# Shaping a minibinder against a proteinase inhibitor

The target is a proteinase inhibitor, or possibly one domain of it, with this sequence: MSDCRGKNSWPELKGTEGDAAVRIIERENRFVDAQIVLEGTIVTQDFRCDRVRVWVDTNGIVTRVPQIG

Its binding site centres on a strand bearing the hydrophobic residues I36, V37 and L38, followed by a loop from E39 to I42. Nearby lie the target's V56 to G60 segment and a helix carrying the acidic D19.

The starting binder has 86 residues: SLRLKRKILERVLREMRRLFKKIGKGKEFEKVEKFFRRNAKRTGDYKQVVENALGYFEANAASKLGKEGEKLIKMMEEAIEELAKQ

Folding the sequences together gives this model.
């Protein structure tokens, strides 16, 4: 279905620190930009192959499995 | 410049703080304000942080504020456009 390049999901990063997660994601897939997003934020409903939203709480802890989208 | 980007963010956060206090969510917003300031310093991406703040405000406050909410949304949209030119 999706023709996005490279690793597309990071289940192992849920519960880790968001800054570290961003670094790991961008290291493991050089085609994406990882962006920190605070839980409870309205975001666009589009799909992008070059974006990974890293959802965090106010302590910066990853709350959802990061994935391309 | 970084000085201009910081000024834009601080203006946005100050107005958000005022309006969240007005709807009884001032204490809740204190942690969120610190998060946005820290995230901007860490990433250097002030545009993305103001975009996140806009989405957060829309989700958590704007419907309770009427025209003041609409005014802040417009200010943040203008701030995002200005930050995009940097």
């Amino acid at each position: 279905m999706s023709d996005c390049r490279g690793k597309n999901s990071w289940p192992e990063l849920k519960g880790t620190e968001g800054d570290a997660a961003v670094r790991i994601i961008e290291r493991e897939n050089r085609f994406v930009d990882a962006q920190i997003v605070l839980e409870g934020t309205i975001v666009t409903q589009d799909f992008r192959c070059d974006r990974v939203r890293v959802w965090v709480d106010t302590n910066g802890i990853v709350t959802r499995v990061p994935q391309i989208g | 410049s970084l000085r201009l980007k910081r000024k834009i963010l601080e203006r946005v956060l100050r107005e958000m703080r005022r309006l969240f206090k007005k709807i009884g969510k001032g204490k809740e917003f204190e942690k969120v304000e610190k998060f946005f300031r820290r995230n901007a310093k860490r990433t250097g991406d002030y545009k993305q942080v103001v975009e996140n703040a806009l989405g957060y405000f829309e989700a958590n406050a704007a419907s309770k504020l009427g025209k003041e909410g609409e005014k802040l949304i417009k200010m943040m949209e203008e701030a995002i456009e200005e930050l995009a030119k940097q």

Binder helix 2 sets V32, F35 and F36 against target L38, while helix 3 adds Y56 and runs along the adjoining loop. All structures and effects on binding here are a model's predictions, presumably reasonable but not measured. Each mutant is made from the incumbent, the best design so far, and compared with it.

## Helix 3 and the target loop

What does Y56W do to the binder's fit against target L38?

The modelled interface deteriorates, and the starting design stays. Tryptophan rests on L38 as tyrosine does, but binder N60 loses its hydrogen bond to the backbone of target G40. The larger ring may disturb how helix 3 meets the loop.

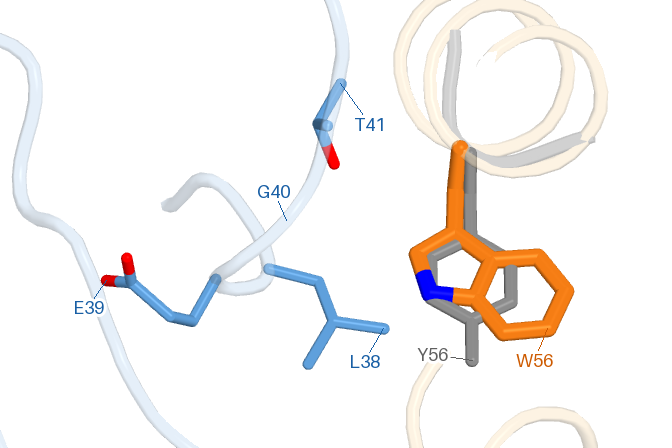
Binder Y56W beside target L38, E39, G40 and T41, with the old side chain gray, the new one orange and target residues blue. Dashes in these pictures mark polar contacts in a single prediction; a bond that most other predictions lack is treated as absent in the text.

Binder A59 leans on target I42. What follows from A59G?

The modelled interface improves, making this mutant the incumbent. Glycine only grazes target G40 and I42. Elsewhere, binder V32 reaches target T58, binder F35 moves from target V56 to G60, and binder R42 leaves target D19. Removing the methyl group may let the binder settle differently, though the contacts alone do not explain the gain.

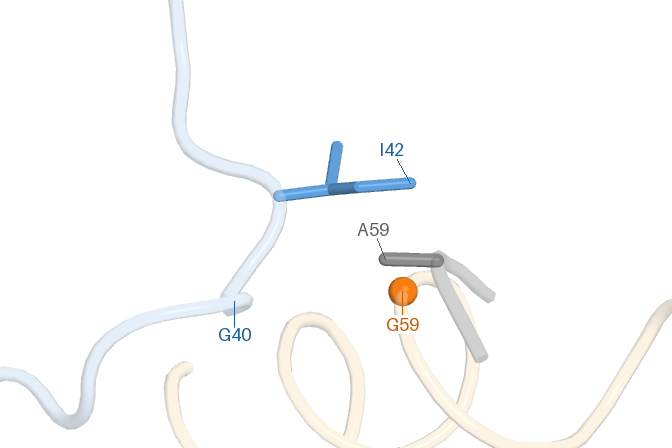
Binder A59G beside target G40 and I42.

## The side chains around target L38

How does the binder fare when F35M+F36G+Y56W changes its aromatic cluster?

The modelled interface deteriorates sharply, and the incumbent stands. Beforehand, binder F35 meets target G60, while binder F36 and Y56 cover target L38; afterwards, the binder cannot be placed reliably. Glycine removes a ring and tends to destabilize helices, but its effect cannot be separated from the others.

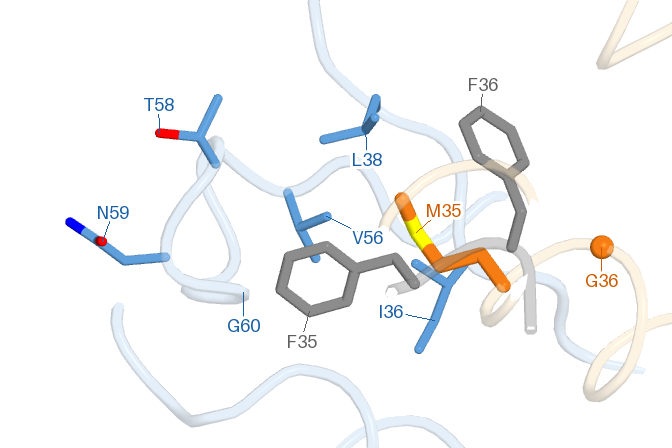
Binder F35M+F36G with target I36, L38, V56, T58, N59 and G60.

What comes of N52T+Y56Q+G59M, all on binder helix 3?

There is a large deterioration in the modelled interface, so none is kept. In the incumbent, Y56 lies on target L38, while binder N52 and G59 only skim the surface. The mutant has no dependable docking position. Losing the ring or crowding the loop with methionine could each contribute.

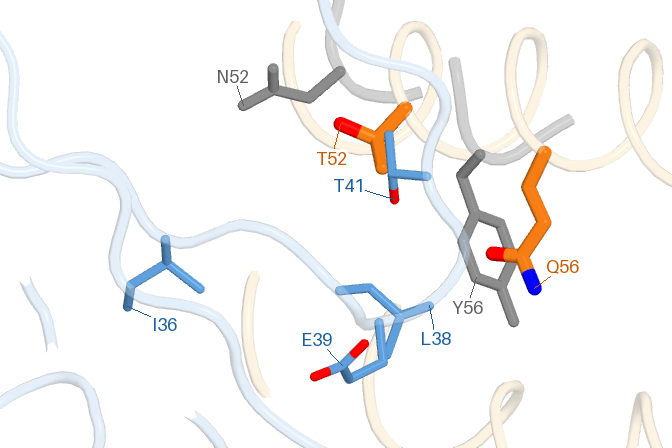
Binder N52T+Y56Q with target I36, L38, E39 and T41.

And what does Y56Q do by itself?

The modelled interface deteriorates, and tyrosine stays. Glutamine still contacts target L38 and adds hydrogen bonds to target T41 and the E39 backbone. Among other shifts, however, binder F36 comes off L38. The new polar bonds, which must compete with water, apparently cannot make up for poorer hydrophobic cover.

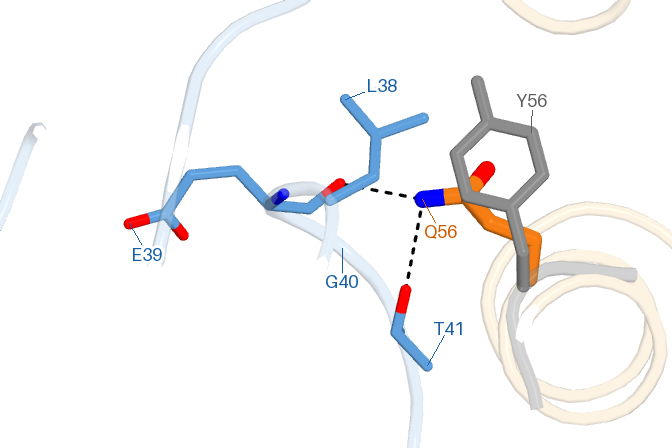
Binder Y56Q near target L38, E39, G40 and T41.

On binder helix 2, what is the effect of V32I+F36M+N39W?

Together they make the modelled interface deteriorate and are discarded. Isoleucine keeps valine's contacts with target L38 and T58, and tryptophan takes over from asparagine on target I36, but methionine hardly reaches L38. Binder R42 also replaces binder R38 as the salt-bridge partner of target D19. Thinner cover of L38 is a plausible cause, though it is not isolated here.

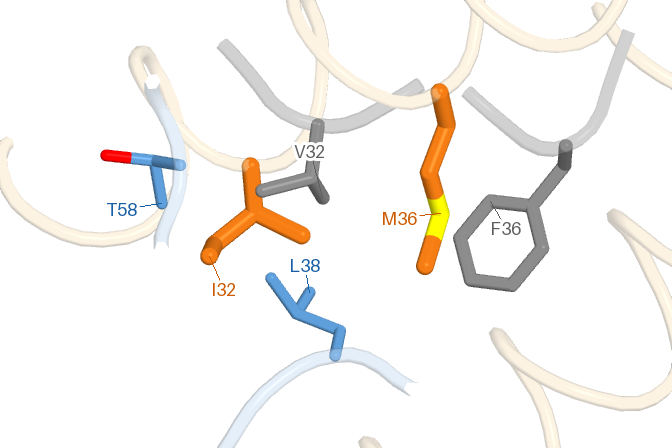
Binder V32I+F36M against target L38 and T58.

What happens when F36Y+Q48L+E58I alters both contacting helices?

The modelled interface improves, and all three substitutions enter the incumbent. Their own contacts change little: binder Y36 keeps a ring on target L38, binder L48 lies against target Q35, and binder I58 just brushes target I42.

Elsewhere, binder N52 gains a hydrogen bond to the target I36 backbone, binder R42 regains target D19, and binder F35 returns from target G60 to V56. Binder V32 eases away from target T58, as binder N39 does from target I36. A less polar face may seat better, but no single substitution can claim the credit.

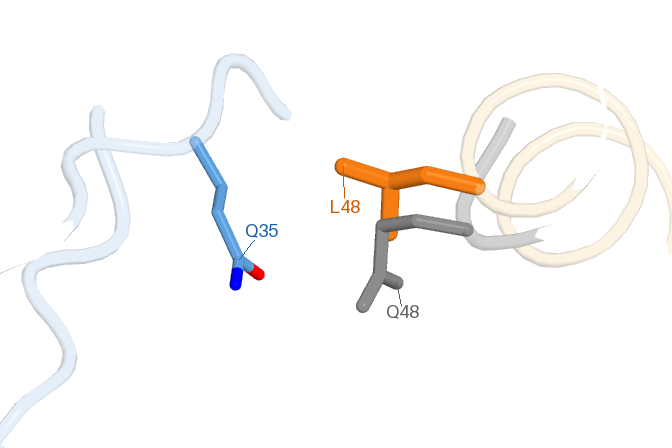
Binder Q48L next to target Q35.

Binder F35 now spans target I36, L38 and V56. How does F35L compare?

With leucine the modelled interface improves, and the substitution is carried forward. Of those partners, only L38 remains. Shorter reach does not itself explain a gain; perhaps a smaller, helix-friendly hydrophobic residue lets its neighbours fit more comfortably.

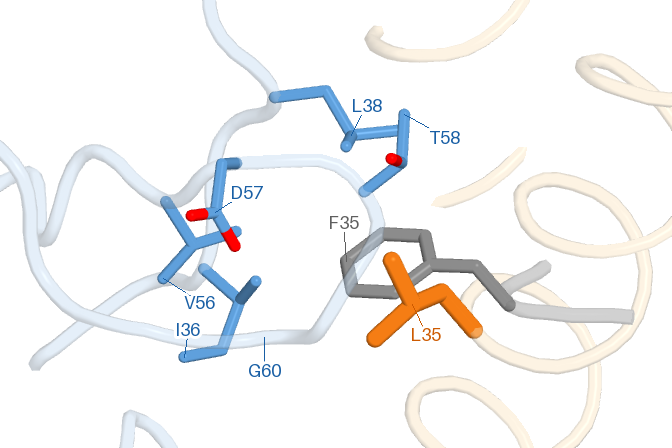
Binder F35L among target I36, L38, V56, D57, T58 and G60.

## Helix 4 and the contact face of helix 3

Does K85R, near the binder's C-terminus, make a difference?

The modelled interface is essentially unchanged, and the incumbent keeps lysine. Neither side chain has a lasting contact with the target from this spot on helix 4, and both are positive, so there is probably little for the interface to respond to.

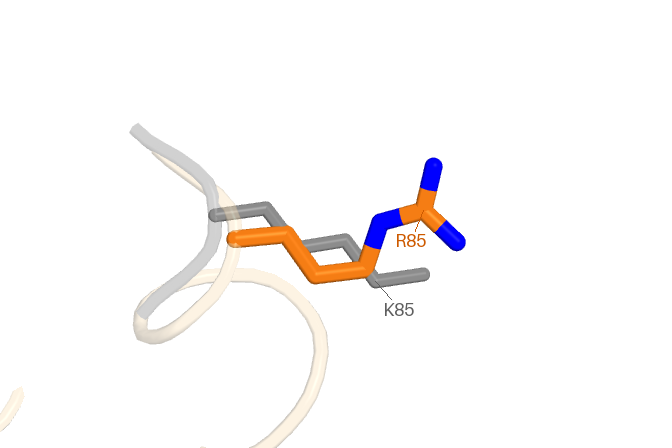
Binder K85R, with no target residue near enough to draw.

What if Y56E puts an acidic binder residue beside target L38?

The modelled interface deteriorates severely, and the mutant is dropped. Where tyrosine gives L38 a broad ring to lie against, glutamate yields no trustworthy arrangement of the complex. Burying a charge against leucine is probably costly, and nearby target E39 may add repulsion.

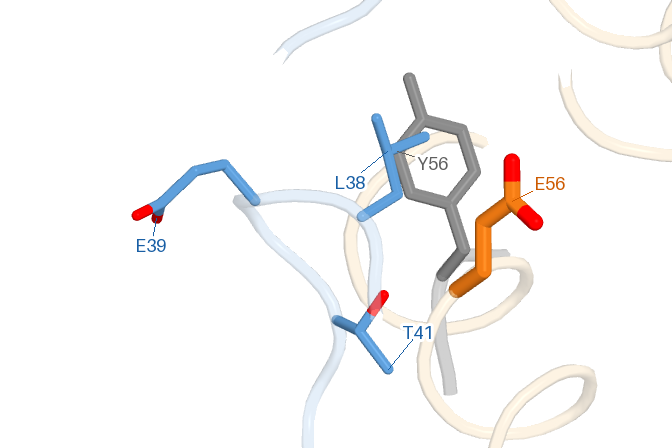
Binder Y56E with target L38, E39 and T41.

How does G59A, restoring the binder's original alanine, fare in this newer setting?

The modelled interface deteriorates, so glycine remains. Alanine makes firmer contact with target I42, but binder Y36 loses its hold on target L38. This agrees with the earlier comparison and suggests that even a methyl group can prop the binder away from a more useful contact.

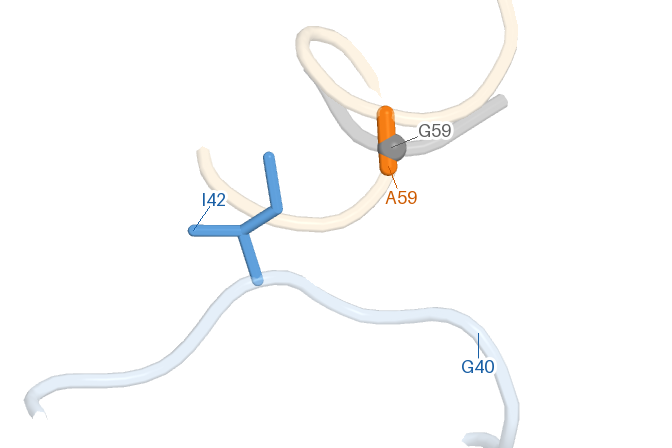
Binder G59A beside target G40 and I42.

## Helix 2 along the target strand

Binder N39 sits by target I36. What does N39V bring?

It improves the modelled interface, and valine joins the incumbent. Both side chains can touch I36, although asparagine's contact appears marginal, and no new partner is gained. The likely difference is chemical: valine offers isoleucine a nonpolar surface, with no amide to strip of water.

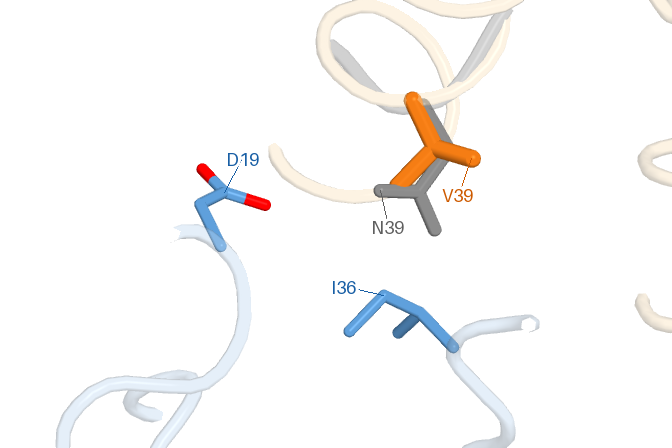
Binder N39V with target D19 and I36.

What results from V32W, which enlarges a binder side chain facing target L38?

The modelled interface deteriorates greatly, and valine is retained. Tryptophan still meets L38, but binder Y36 trades its packing there for hydrogen bonds to the target backbone at I36 and L38. Although binder L35 gains target I36, hydrogen bonds vanish between binder K31 and target N59 and between binder N52 and target I36. The bulky ring seems to force its neighbours into a poorer arrangement.

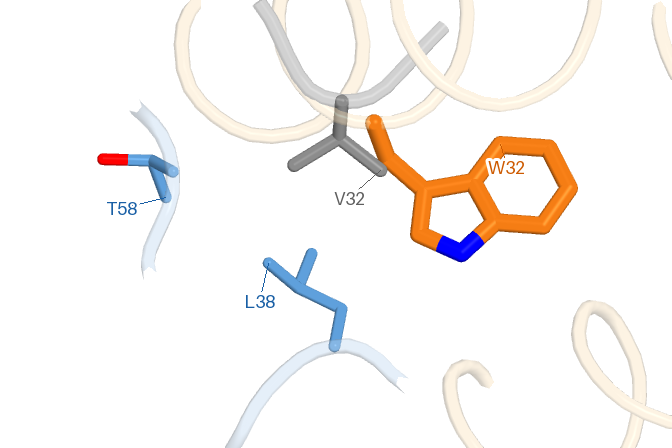
Binder V32W against target L38 and T58.

How does the binder respond to K31Q+V39R+Y56L?

A steep deterioration of the modelled interface leaves the incumbent in place. The original residues engage target T58 and N59, I36, and L38, respectively, whereas the mutant's placement is too uncertain to assign contacts. A charge beside I36 and a missing ring over L38 are both suspects, but the combination cannot apportion blame.

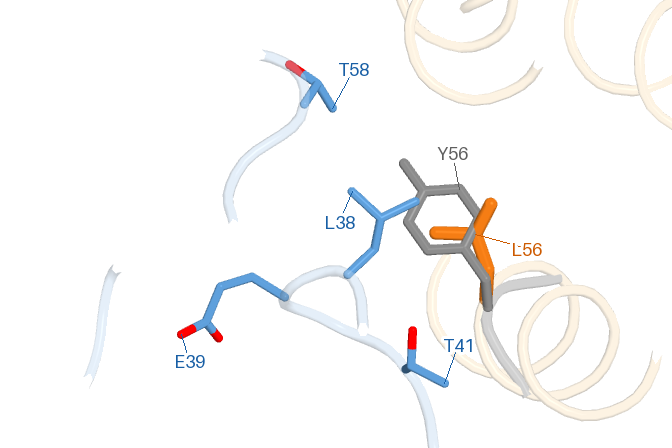
Binder Y56L, with the mutant laid onto the earlier design's pose, near target L38, E39, T41 and T58.

What does L35F do, now that the binder carries V39?

The modelled interface deteriorates by a wide margin, so leucine stays. Phenylalanine again reaches target I36 and V56 as well as L38, while binder R38 loses its salt bridge to target D19. Both directions of this swap favor leucine, suggesting that the ring's extra reach comes at a cost to the overall fit.

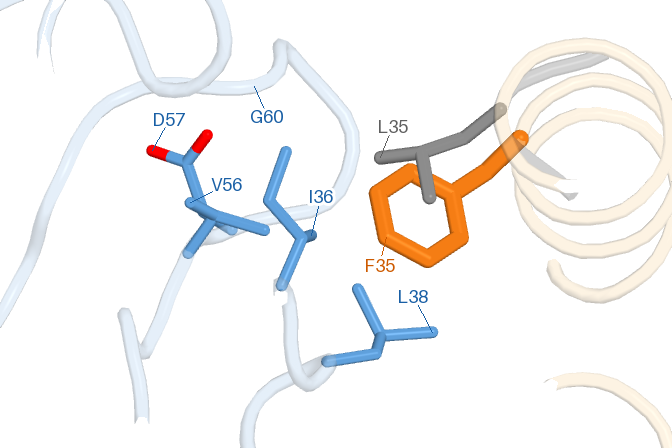
Binder L35F among target I36, L38, V56, D57 and G60.

Binder R42 pairs with target D19. What is the consequence of R42P?

The modelled interface deteriorates, and arginine is kept. The salt bridge disappears, and proline finds no stable partner on the target. Proline also lacks the backbone hydrogen that helices use, so lost charge and a distorted helix 2 are both possible causes.

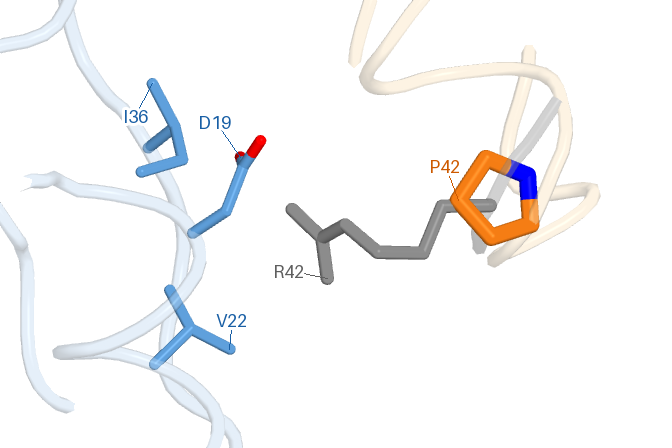
Binder R42P with target D19, V22 and I36.

## Where both helices meet target L38

How does Y56Q behave in the present incumbent?

This time the modelled interface deteriorates heavily, and the substitution is rejected. Glutamine touches target L38 but lacks its earlier hydrogen bonds to the loop. Binder N52 gains one to target T41, while binder Y36 slips off L38. Binder position 36 loses that contact in both single Y56Q mutants, hinting that Y56 helps hold the other ring in place.

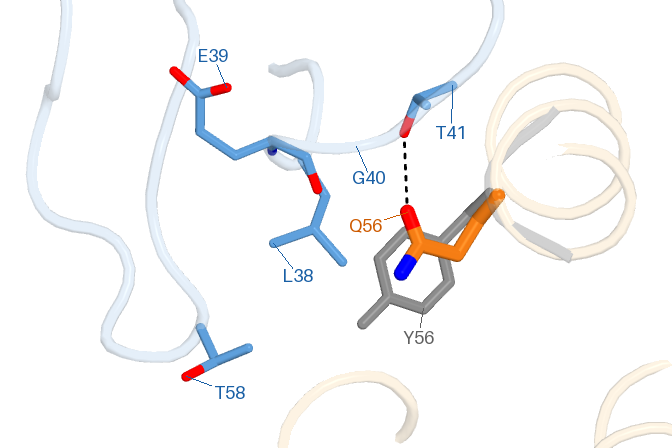
Binder Y56Q near target L38, E39, G40, T41 and T58.

What happens when V32A shortens the binder's valine?

The modelled interface holds about level, and the incumbent keeps valine. Alanine only grazes target L38, and binder K31 loses its hydrogen bond to target N59. Neither contact therefore looks essential. Taken with V32W, this suggests that the position tolerates a gap better than excess bulk.

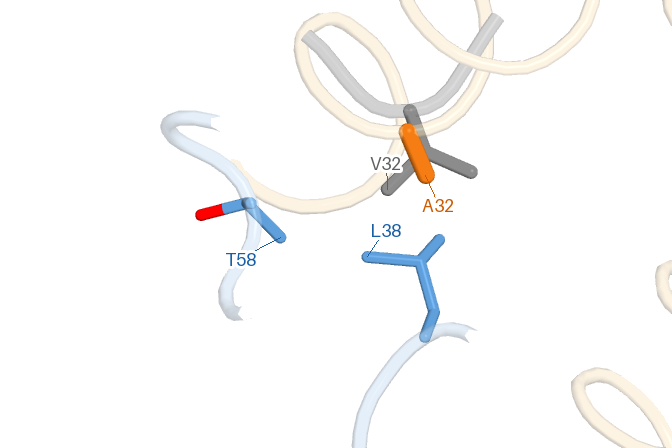
Binder V32A against target L38 and T58.

What does Y36L, exchanging a binder ring for a branched side chain, produce?

The modelled interface deteriorates strongly, and tyrosine stays. Tyrosine lies against target L38, whereas leucine scarcely gets there, much like methionine in the earlier combination. Hydrophobicity alone seems insufficient here without the reach and flat face of a ring.

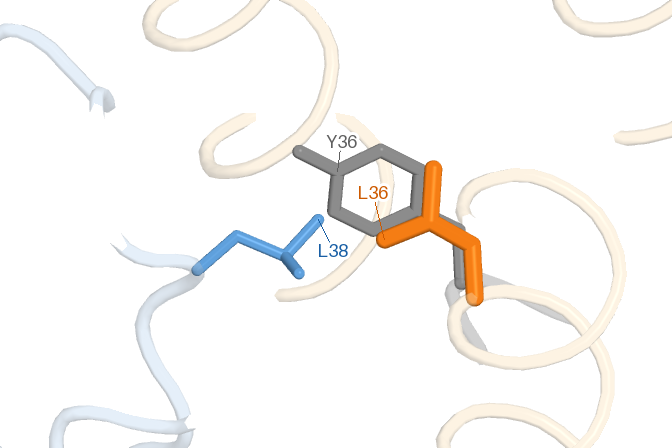
Binder Y36L beside target L38.

## The interface as a whole

The best design is the incumbent established by N39V. It carries F35L+F36Y+N39V+Q48L+E58I+A59G, and its modelled interface is confidently predicted and greatly improved over the start.

Its sequence is: SLRLKRKILERVLREMRRLFKKIGKGKEFEKVEKLYRRVAKRTGDYKLVVENALGYFIGNAASKLGKEGEKLIKMMEEAIEELAKQ

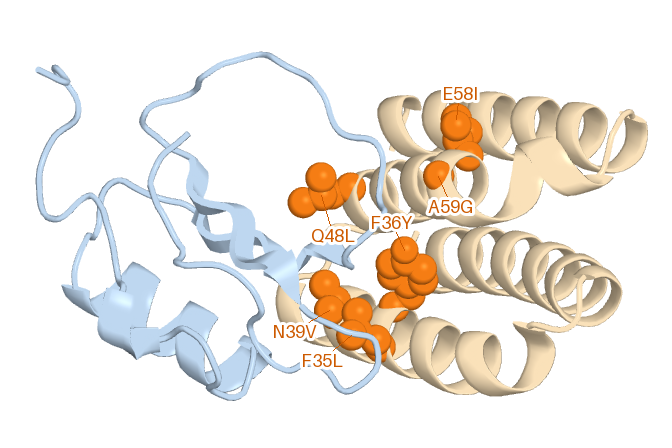
The final complex, with the target pale blue, the binder pale orange and side chains that differ from the start as orange spheres.

Above all, the predictions favor a well-fitted hydrophobic enclosure for target L38. On the binder, this means aromatic rings at 36 and 56, with tyrosine the best residue tried at 56, together with leucine rather than phenylalanine at 35 and a small residue such as valine or alanine at 32. Binder V39 suits target I36, and binder G59 appears to leave room for the loop at target G40 and I42.

Around this core, the favored design pairs binder R38 and R42 with target D19. Binder N52, G55 and N60 hydrogen-bond to the target backbone at I36, I42 and G40, respectively. Binder L48 and I58 rest on target Q35 and I42, though their separate contributions are untested.

The predictions argue against tryptophan at binder 32 or 56, glutamine or glutamate at 56, loss of the ring at 36, proline at 42 and even alanine at 59. Extra contacts do not pay off in the mutants where the ring at binder 36 comes away from target L38.